# Substitutions in a helical minibinder against a bacterial DUF985 protein

The target was a bacterial DUF985 domain-containing protein, and the binder was a 64-residue miniprotein. All structures and outcomes described here were computed, and none came from an assay.

Target sequence: MTAQEYIQLLRLQPHPEGGYFAETYRSAEVIPHAALPERFSGERVFGTAIYFLLESKDVSALHRIQADEIWHFYAGGPLNVFVINPDASLRTIRLGNNLEKGEVFQAVVPAGCWFGSKPADGTEFSLVGCTVAPGFDFADLEMADRETLLAEFPQHRAVIDILTT

Starting binder: NEADETLERWLDQFERMLKELERLKNKTNDPKDRKKYEKQLKQARKMMARIEKMMAKSKAKKQQ

Folding the sequences together gives this model.
């Protein structure tokens, strides 16, 4: 099945950050602001889930959010998820279904880590899911500034150059 | 429909984000923090413009 067939069948929309996406779940219940950690700017739903599709030319640019994000592999070729940990180390997670080659079905990106993704070399597309709890809100989103990250993490220049503008 | 509801929700989320970033920018006395908030505001306004364009495209298709 091609990327375009998945986009049509799953009714995916262009994502403002790149790739294609559809929200498949948003909880009907809300966590009041007073019950959330102080880093949140307002109330949040309990959780959200999306389909997310990246084609060979697409990237998910480096960004961070205020909640943990779980990535789930569904179809296509492997997706590299890059995470800059709090200790400045770079973690590369290869999301995919070839377990013998060390690919994983699921990966957790902890709240506050810079992360981005790109299909592995030779991959036409990757179809994944992303779940976020407390639920995703663009108010939590911070896109990386290339020069700022290069100043803080010069050792990761190659990844930063690929995943920023 | 569901696509229109998603786009409207995204726009509302970005409007709340812009308000909070403006507040933080006006509150801070640190020039480095002010510059950071200004960059984030620029990014957020670009994303809002993309969402508005997507909404306009969706409405144009319904009128056909």
């Amino acid at each position: 099945m091609t990327a375009q067939e998945y986009i049509q069948l799953l009714r995916l929309q262009p994502h403002p950050e790149g790739g294609y996406f559809a929200e498949t779940y948003r909880s009907a219940e809300v966590i009041p602001h007073a019950a959330l950690p102080e880093r949140f700017s307002g109330e949040r739903v309990f959780g959200t889930a999306i389909y997310f599709l990246l084609e060979s030319k697409d990237v998910s640019a480096l960004h961070r959010i205020q909640a943990d994000e779980i990535w789930h592999f569904y179809a296509g070729g492997p997706l590299n998820v890059f995470v800059i940990n709090p200790d400045a180390s770079l973690r590369t997670i290869r999301l995919g279904n070839n377990l013998e080659k060390g690919e994983v079905f699921q990966a957790v990106v902890p709240a506050g880590c810079w992360f981005g993704s790109k299909p592995a070399d030779g991959t036409e597309f990757s179809l994944v899911g992303c779940t976020v709890a407390p639920g995703f809100d663009f108010a939590d989103l911070e896109m990386a500034d290339r020069e700022t990250l290069l100043a803080e993490f010069p050792q990761h220049r190659a990844v930063i150059d690929i995943l920023t503008t | 429909n569901e696509a229109d509801e998603t786009l409207e929700r995204w726009l509302d989320q970005f409007e709340r984000m812009l308000k909070e970033l403006e507040r933080l920018k006006n509150k801070t006395n640190d020039p480095k923090d002010r510059k950071k908030y200004e960059k984030q505001l620029k990014q957020a306004r670009k994303m809002m413009a993309r969402i508005e364009k997507m909404m306009a495209k969706s409405k144009a298709k319904k009128q056909q």

The target site joined two stretches of chain. One included Pro14, Pro16 and Phe21 alongside charged Glu17, Glu23 and Arg26. The other, mostly loop, included Phe138, Ala139, Leu141 and Met143 between acidic Asp137 and Asp145. Two binder helices lay across this surface. Each candidate was made from the running best, initially the starting binder, and compared with it.

## M17F + K39Q + Q40H

Binder Met17 rested on target Ala139, Lys39 formed a salt bridge with target Asp145, and Gln40 grazed target Glu142. The candidate was predicted to be deleterious and was dropped. No reliable binding mode emerged; losing the charge pair may have contributed.

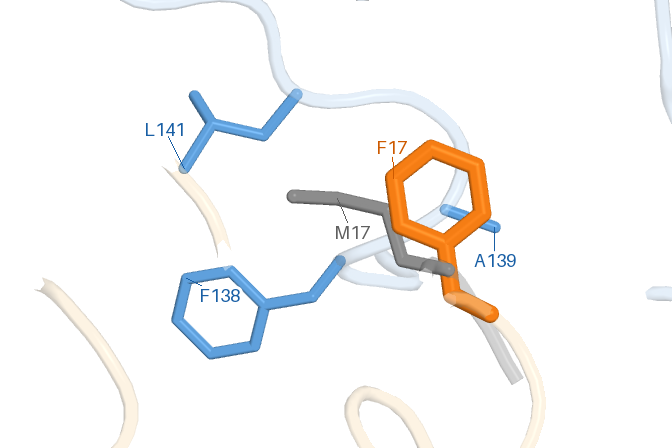
M17F near target Phe138, Ala139 and Leu141, with the old side chain gray, the new one orange and target residues blue. These views use one predicted model apiece and draw its polar contacts as dashes; the text goes by what most predictions agree on, which may be fewer bonds.

## A3Q + Q43F

Binder Ala3 touched target Gln13, and binder Gln43 lay against target Met143. Predicted to be beneficial, this pair became the running best. Gln3 added a hydrogen bond to target Gln13, while Phe43 covered target Leu141 and Met143. Either the added polar bond or the better hydrophobic match could explain the gain.

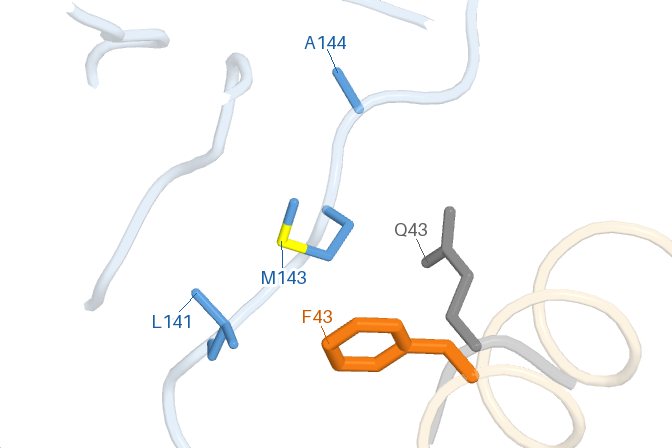
Q43F near target Leu141, Met143 and Ala144.

## Q3S + M47K

Binder Gln3 hydrogen-bonded to target Gln13, and Met47 contacted target Pro16. The substitutions were predicted to be strongly deleterious and were discarded. The binder could not be placed with confidence. Serine may have been too short, or lysine's charge unsuited to the proline surface.

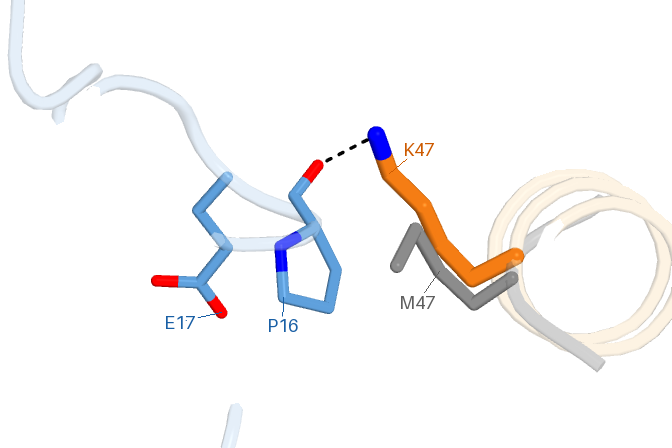
M47K near target Pro16 and Glu17.

## Q13M + R16K

Binder Gln13 lay against target Asp137 and Phe138, hydrogen-bonding to the latter's backbone. Binder Arg16 paired with Asp137 but sat near target Arg44. The predicted effect was strongly deleterious, so neither substitution was kept. The binding geometry was uncertain. Lysine preserved the charge, but methionine lacked glutamine's hydrogen-bonding amide, a plausible cause.

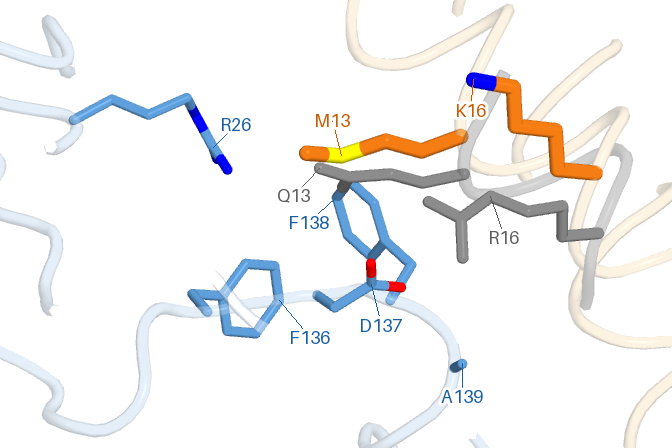
Q13M + R16K near target Arg26, Asp137 and Phe138.

## T6Q + Q13K

Binder Thr6 only brushed target Glu23, whereas binder Gln13 held the backbone of target Phe138. This candidate was predicted to be strongly deleterious and was set aside. It had no dependable placement, suggesting that lysine could not replace the amide despite nearby target Asp137, although T6Q might share responsibility.

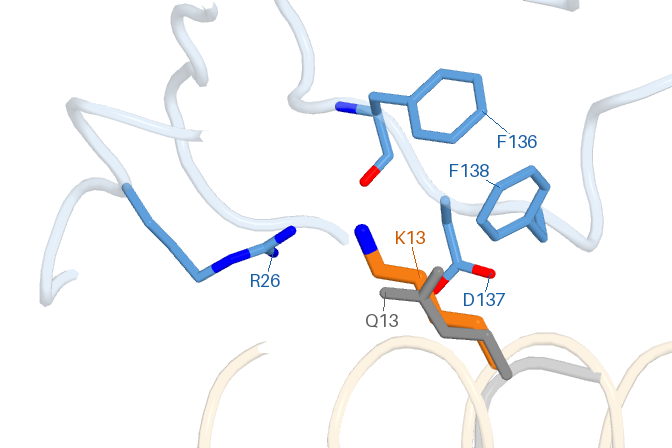
Q13K, overlaid on the earlier design's pose, near target Asp137 and Phe138.

## W10L + M17V + Q40Y

Binder Trp10 contacted target Phe21 and Phe138, Met17 met target Ala139, and Gln40 lay against target Glu142. A strongly deleterious effect was predicted, and the running best stood. Without a credible complex, the cause remained unclear, though β-branched valine generally suits helices poorly.

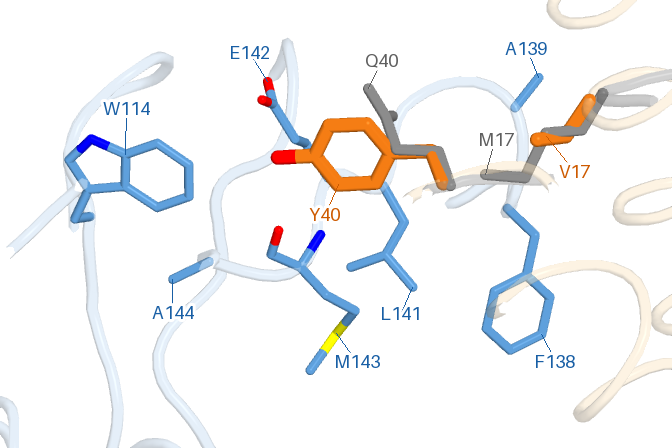
Q40Y + M17V, overlaid on the earlier design's pose, near target Ala139 and Glu142.

## R9V + W10L

Binder Arg9 formed a salt bridge with target Glu23 while lying against like-charged target Arg26. Binder Trp10 spanned target Phe21 and Phe138. The pair was predicted to be strongly deleterious and was rejected. No trustworthy arrangement was found. Valine necessarily forfeited the salt bridge, and leucine may have fitted the aromatic surface poorly.

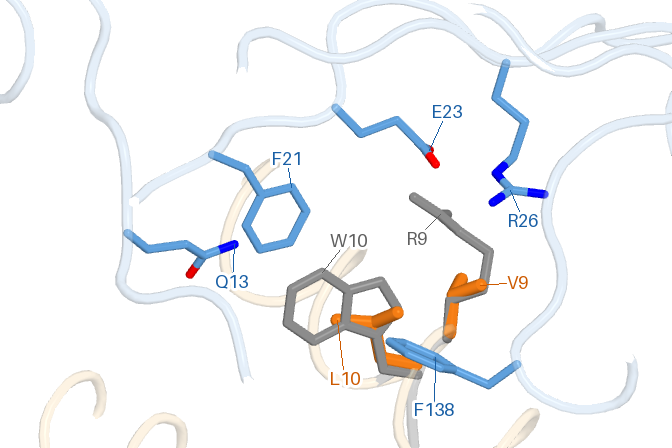
W10L + R9V, overlaid on the earlier design's pose, near target Phe21, Glu23 and Phe138.

## Q13M + K39E

Binder Gln13 bonded to the target Phe138 backbone, and Lys39 paired with target Asp145. These substitutions, predicted to be strongly deleterious, were not retained. The binder's position was unresolved. Besides removing the amide, they replaced attraction to Asp145 with probable repulsion.

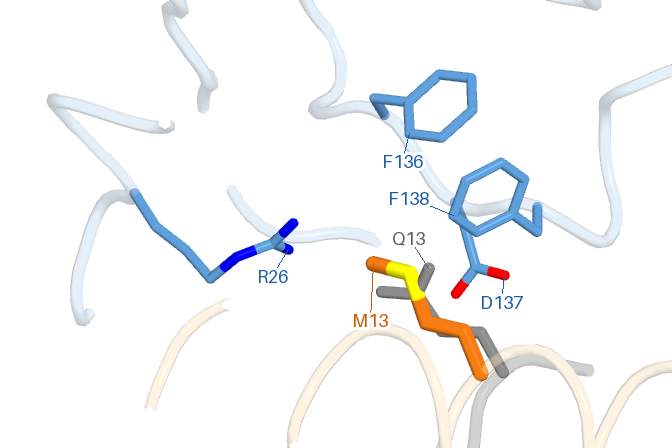
Q13M near target Asp137 and Phe138.

## L7Y + F14I + M54L

Binder Leu7 and Met54 made only glancing contact with target Gln13 and Pro14, respectively, while binder Phe14 rested on target Phe138. The combination was predicted to be strongly beneficial and became the running best.

Tyr7 lay against target Gln13 and Phe21 and hydrogen-bonded to the Pro14 backbone. Ile14 kept the Phe138 contact, Leu54 covered target Pro14 and Pro16, and binder Ile51 now reached Pro16. Fuller coverage of this proline-rich stretch probably helped, although individual contributions were not separated.

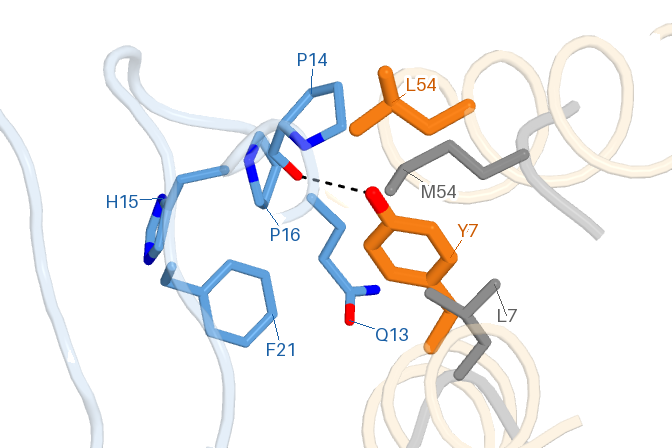
M54L + L7Y near target Gln13, Pro14, Pro16 and Phe21.

## T6D + L54Y

Binder Thr6 now touched target Phe21, and Leu54 covered target Pro14 and Pro16. The prediction was strongly deleterious, and the pair was dropped. Asp6 gained a hydrogen bond to the target Glu23 backbone but approached that residue's negative charge. Tyr54 retained the proline contacts, making repulsion the more evident explanation, though tyrosine's bulk could also have mattered.

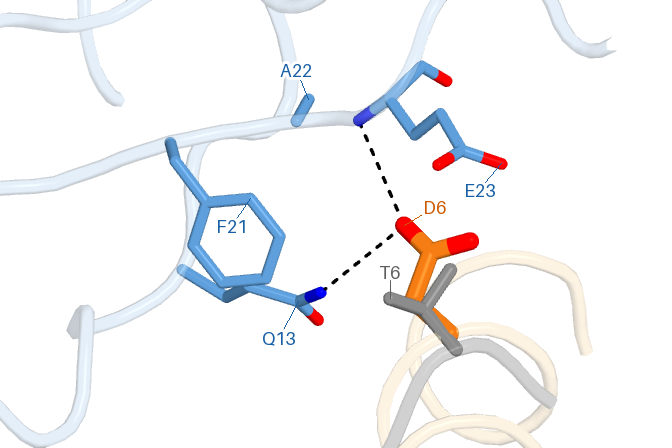
T6D near target Phe21, Ala22 and Glu23.

## Y7L + W10L

Binder Tyr7 engaged target Gln13, Pro14 and Phe21, while Trp10 contacted target Pro16, Phe21 and Phe138. The candidate was predicted to be deleterious and went no further. Leu7 merely skimmed target Gln13, and Leu10 reached only Phe138. Losing tyrosine's packing and backbone hydrogen bond was a likely cost, possibly compounded by W10L.

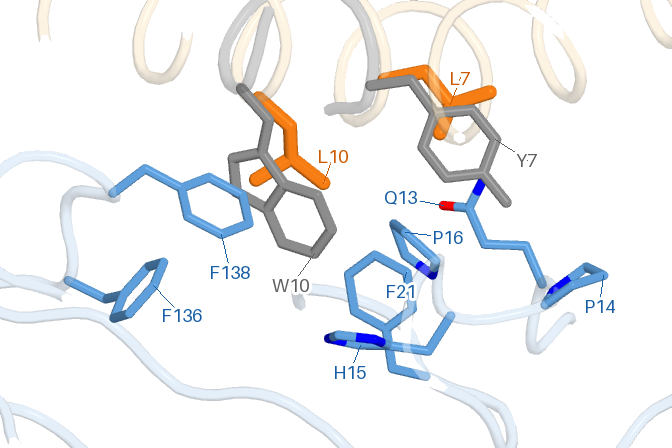
W10L + Y7L near target Gln13, Pro14, Phe21 and Phe138.

## W10A + I14F

Binder Trp10 bridged target Pro16, Phe21 and Phe138, and binder Ile14 also touched Phe138. Together the substitutions were predicted to be neutral, leaving the running best unchanged. Ala10 and binder Phe14 contacted only Phe138. The contacts did not explain this tolerance, but tryptophan appeared dispensable in this setting.

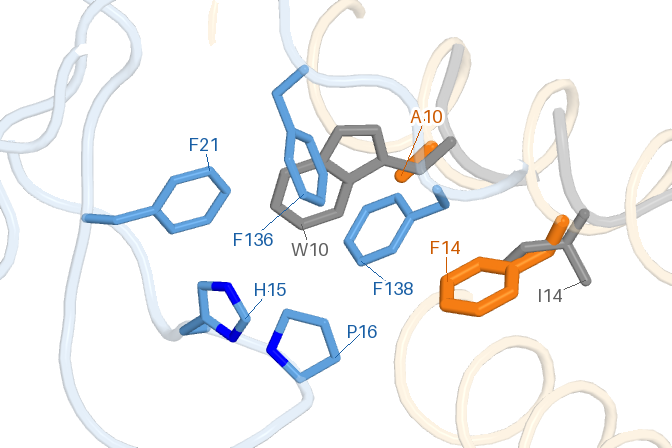
W10A + I14F near target Pro16, Phe21 and Phe138.

## Q3L + M17I + R50K

Binder Gln3 hydrogen-bonded with target Arg11 and Gln13, and Met17 touched target Ala139. Binder Arg50 lay on target Pro16 and paired with target Glu17. A deleterious effect was predicted, and the candidate was discarded. Lys50 preserved its predecessor's contacts and Ile17 added target Phe138, but Leu3 touched target Gln13 and Ala22 without hydrogen bonding. The missing bonds or β-branching at position 17 may have outweighed the added packing.

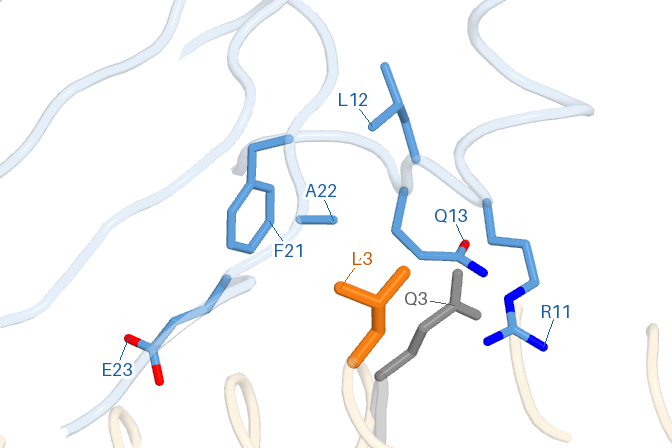
Q3L near target Arg11, Gln13 and Ala22.

## F43I + M47V + I51Y

Binder Phe43 contacted target Met143, Met47 reached target Pro16, Glu17 and Phe138, and Ile51 touched Pro16. The set was predicted to be strongly deleterious and was not adopted. Ile43 kept Met143 and Tyr51 added Phe138, but Val47 retained only Pro16, which binder Trp10 no longer touched. Shorter, β-branched residues beside a bulky tyrosine may have disturbed the fit.

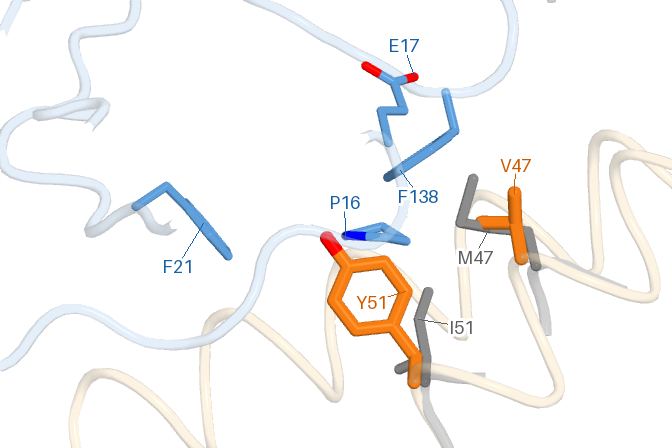
M47V + I51Y near target Pro16, Glu17 and Phe138.

## W10Y + M17L + Q40N

Binder Trp10 covered target Pro16, Phe21 and Phe138, Met17 met target Ala139, and Gln40 lightly touched target Leu141 through Met143. The predicted outcome was neutral, so the running best stayed. Tyr10 exchanged Pro16 for target Phe136, Leu17 kept Ala139, and Asn40 grazed Glu142. Similar hydrophobic coverage probably explained the similar result.

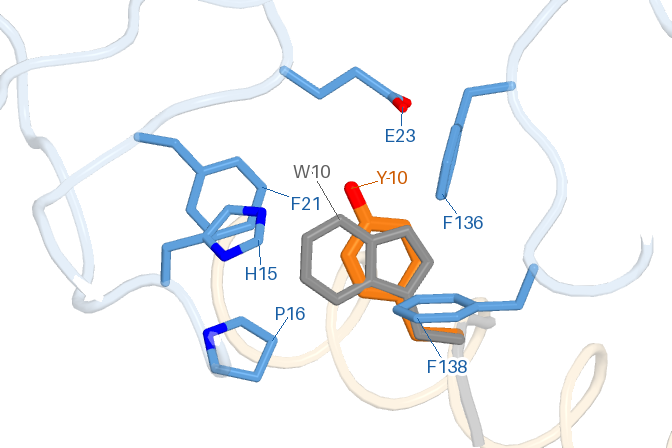
W10Y near target Pro16, Phe21, Phe136 and Phe138.

## W10M + M17L

Binder Trp10 lay on target Pro16, Phe21 and Phe138, with Met17 on target Ala139. The pair was predicted to be beneficial and became the running best. Met10 and Leu17 preserved those contacts. Binder Gln40 gained a hydrogen bond to the target Met143 backbone and Phe43 reached target Ala144, although Tyr7 lost target Phe21. Flexible methionine may have let the helices settle better, but its effect was not isolated.

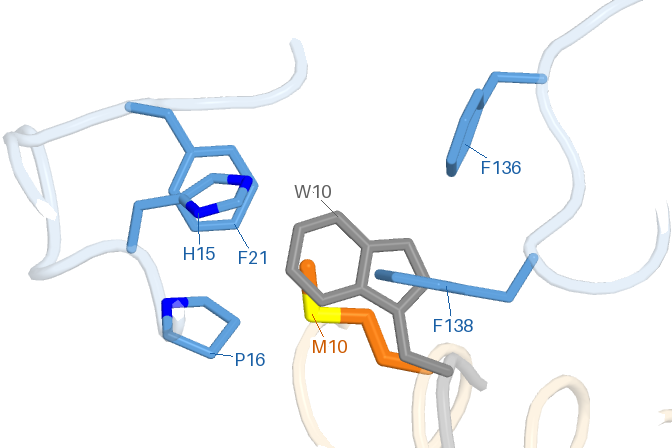
W10M near target Pro16, Phe21 and Phe138.

## Resulting design and preferences of the site

The overall best carried A3Q + L7Y + W10M + F14I + M17L + Q43F + M54L. Its interface was modelled confidently, and it was predicted to be a large improvement on the starting binder.

Final binder: NEQDETYERMLDQIERLLKELERLKNKTNDPKDRKKYEKQLKFARKMMARIEKLMAKSKAKKQQ

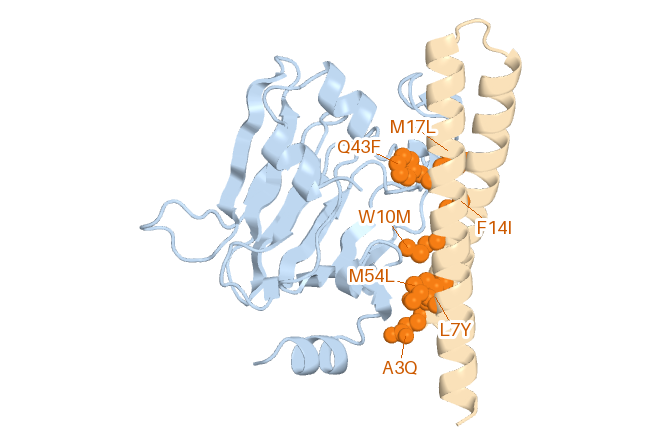
The final complex, with the target pale blue, the binder pale orange and side chains differing from the start as orange spheres.

The predictions favored a hydrophobic center. Binder Met10, Ile14 and Met47 met target Phe138, while Met47, Ile51 and Leu54 covered target Pro16. Binder Leu17 and Phe43 extended this surface to target Ala139 and Met143. Position 10 did not require a large aromatic residue, although every candidate with leucine there fared worse.

Around this center, the predictions favored hydrogen bonds to the target backbone from binder Gln3, Tyr7 and Gln13. The best design also retained positive charges at binder positions 9, 16, 39 and 50, opposite target Glu23, Asp137, Asp145 and Glu17, respectively.

The predictions disfavored candidates that replaced binder Gln13, removed the positive charge at 9 or 39, placed an acid at 6, put lysine or valine at 47, or put aromatic or β-branched residues at 17. Because every candidate combined substitutions, these preferences remained inferences.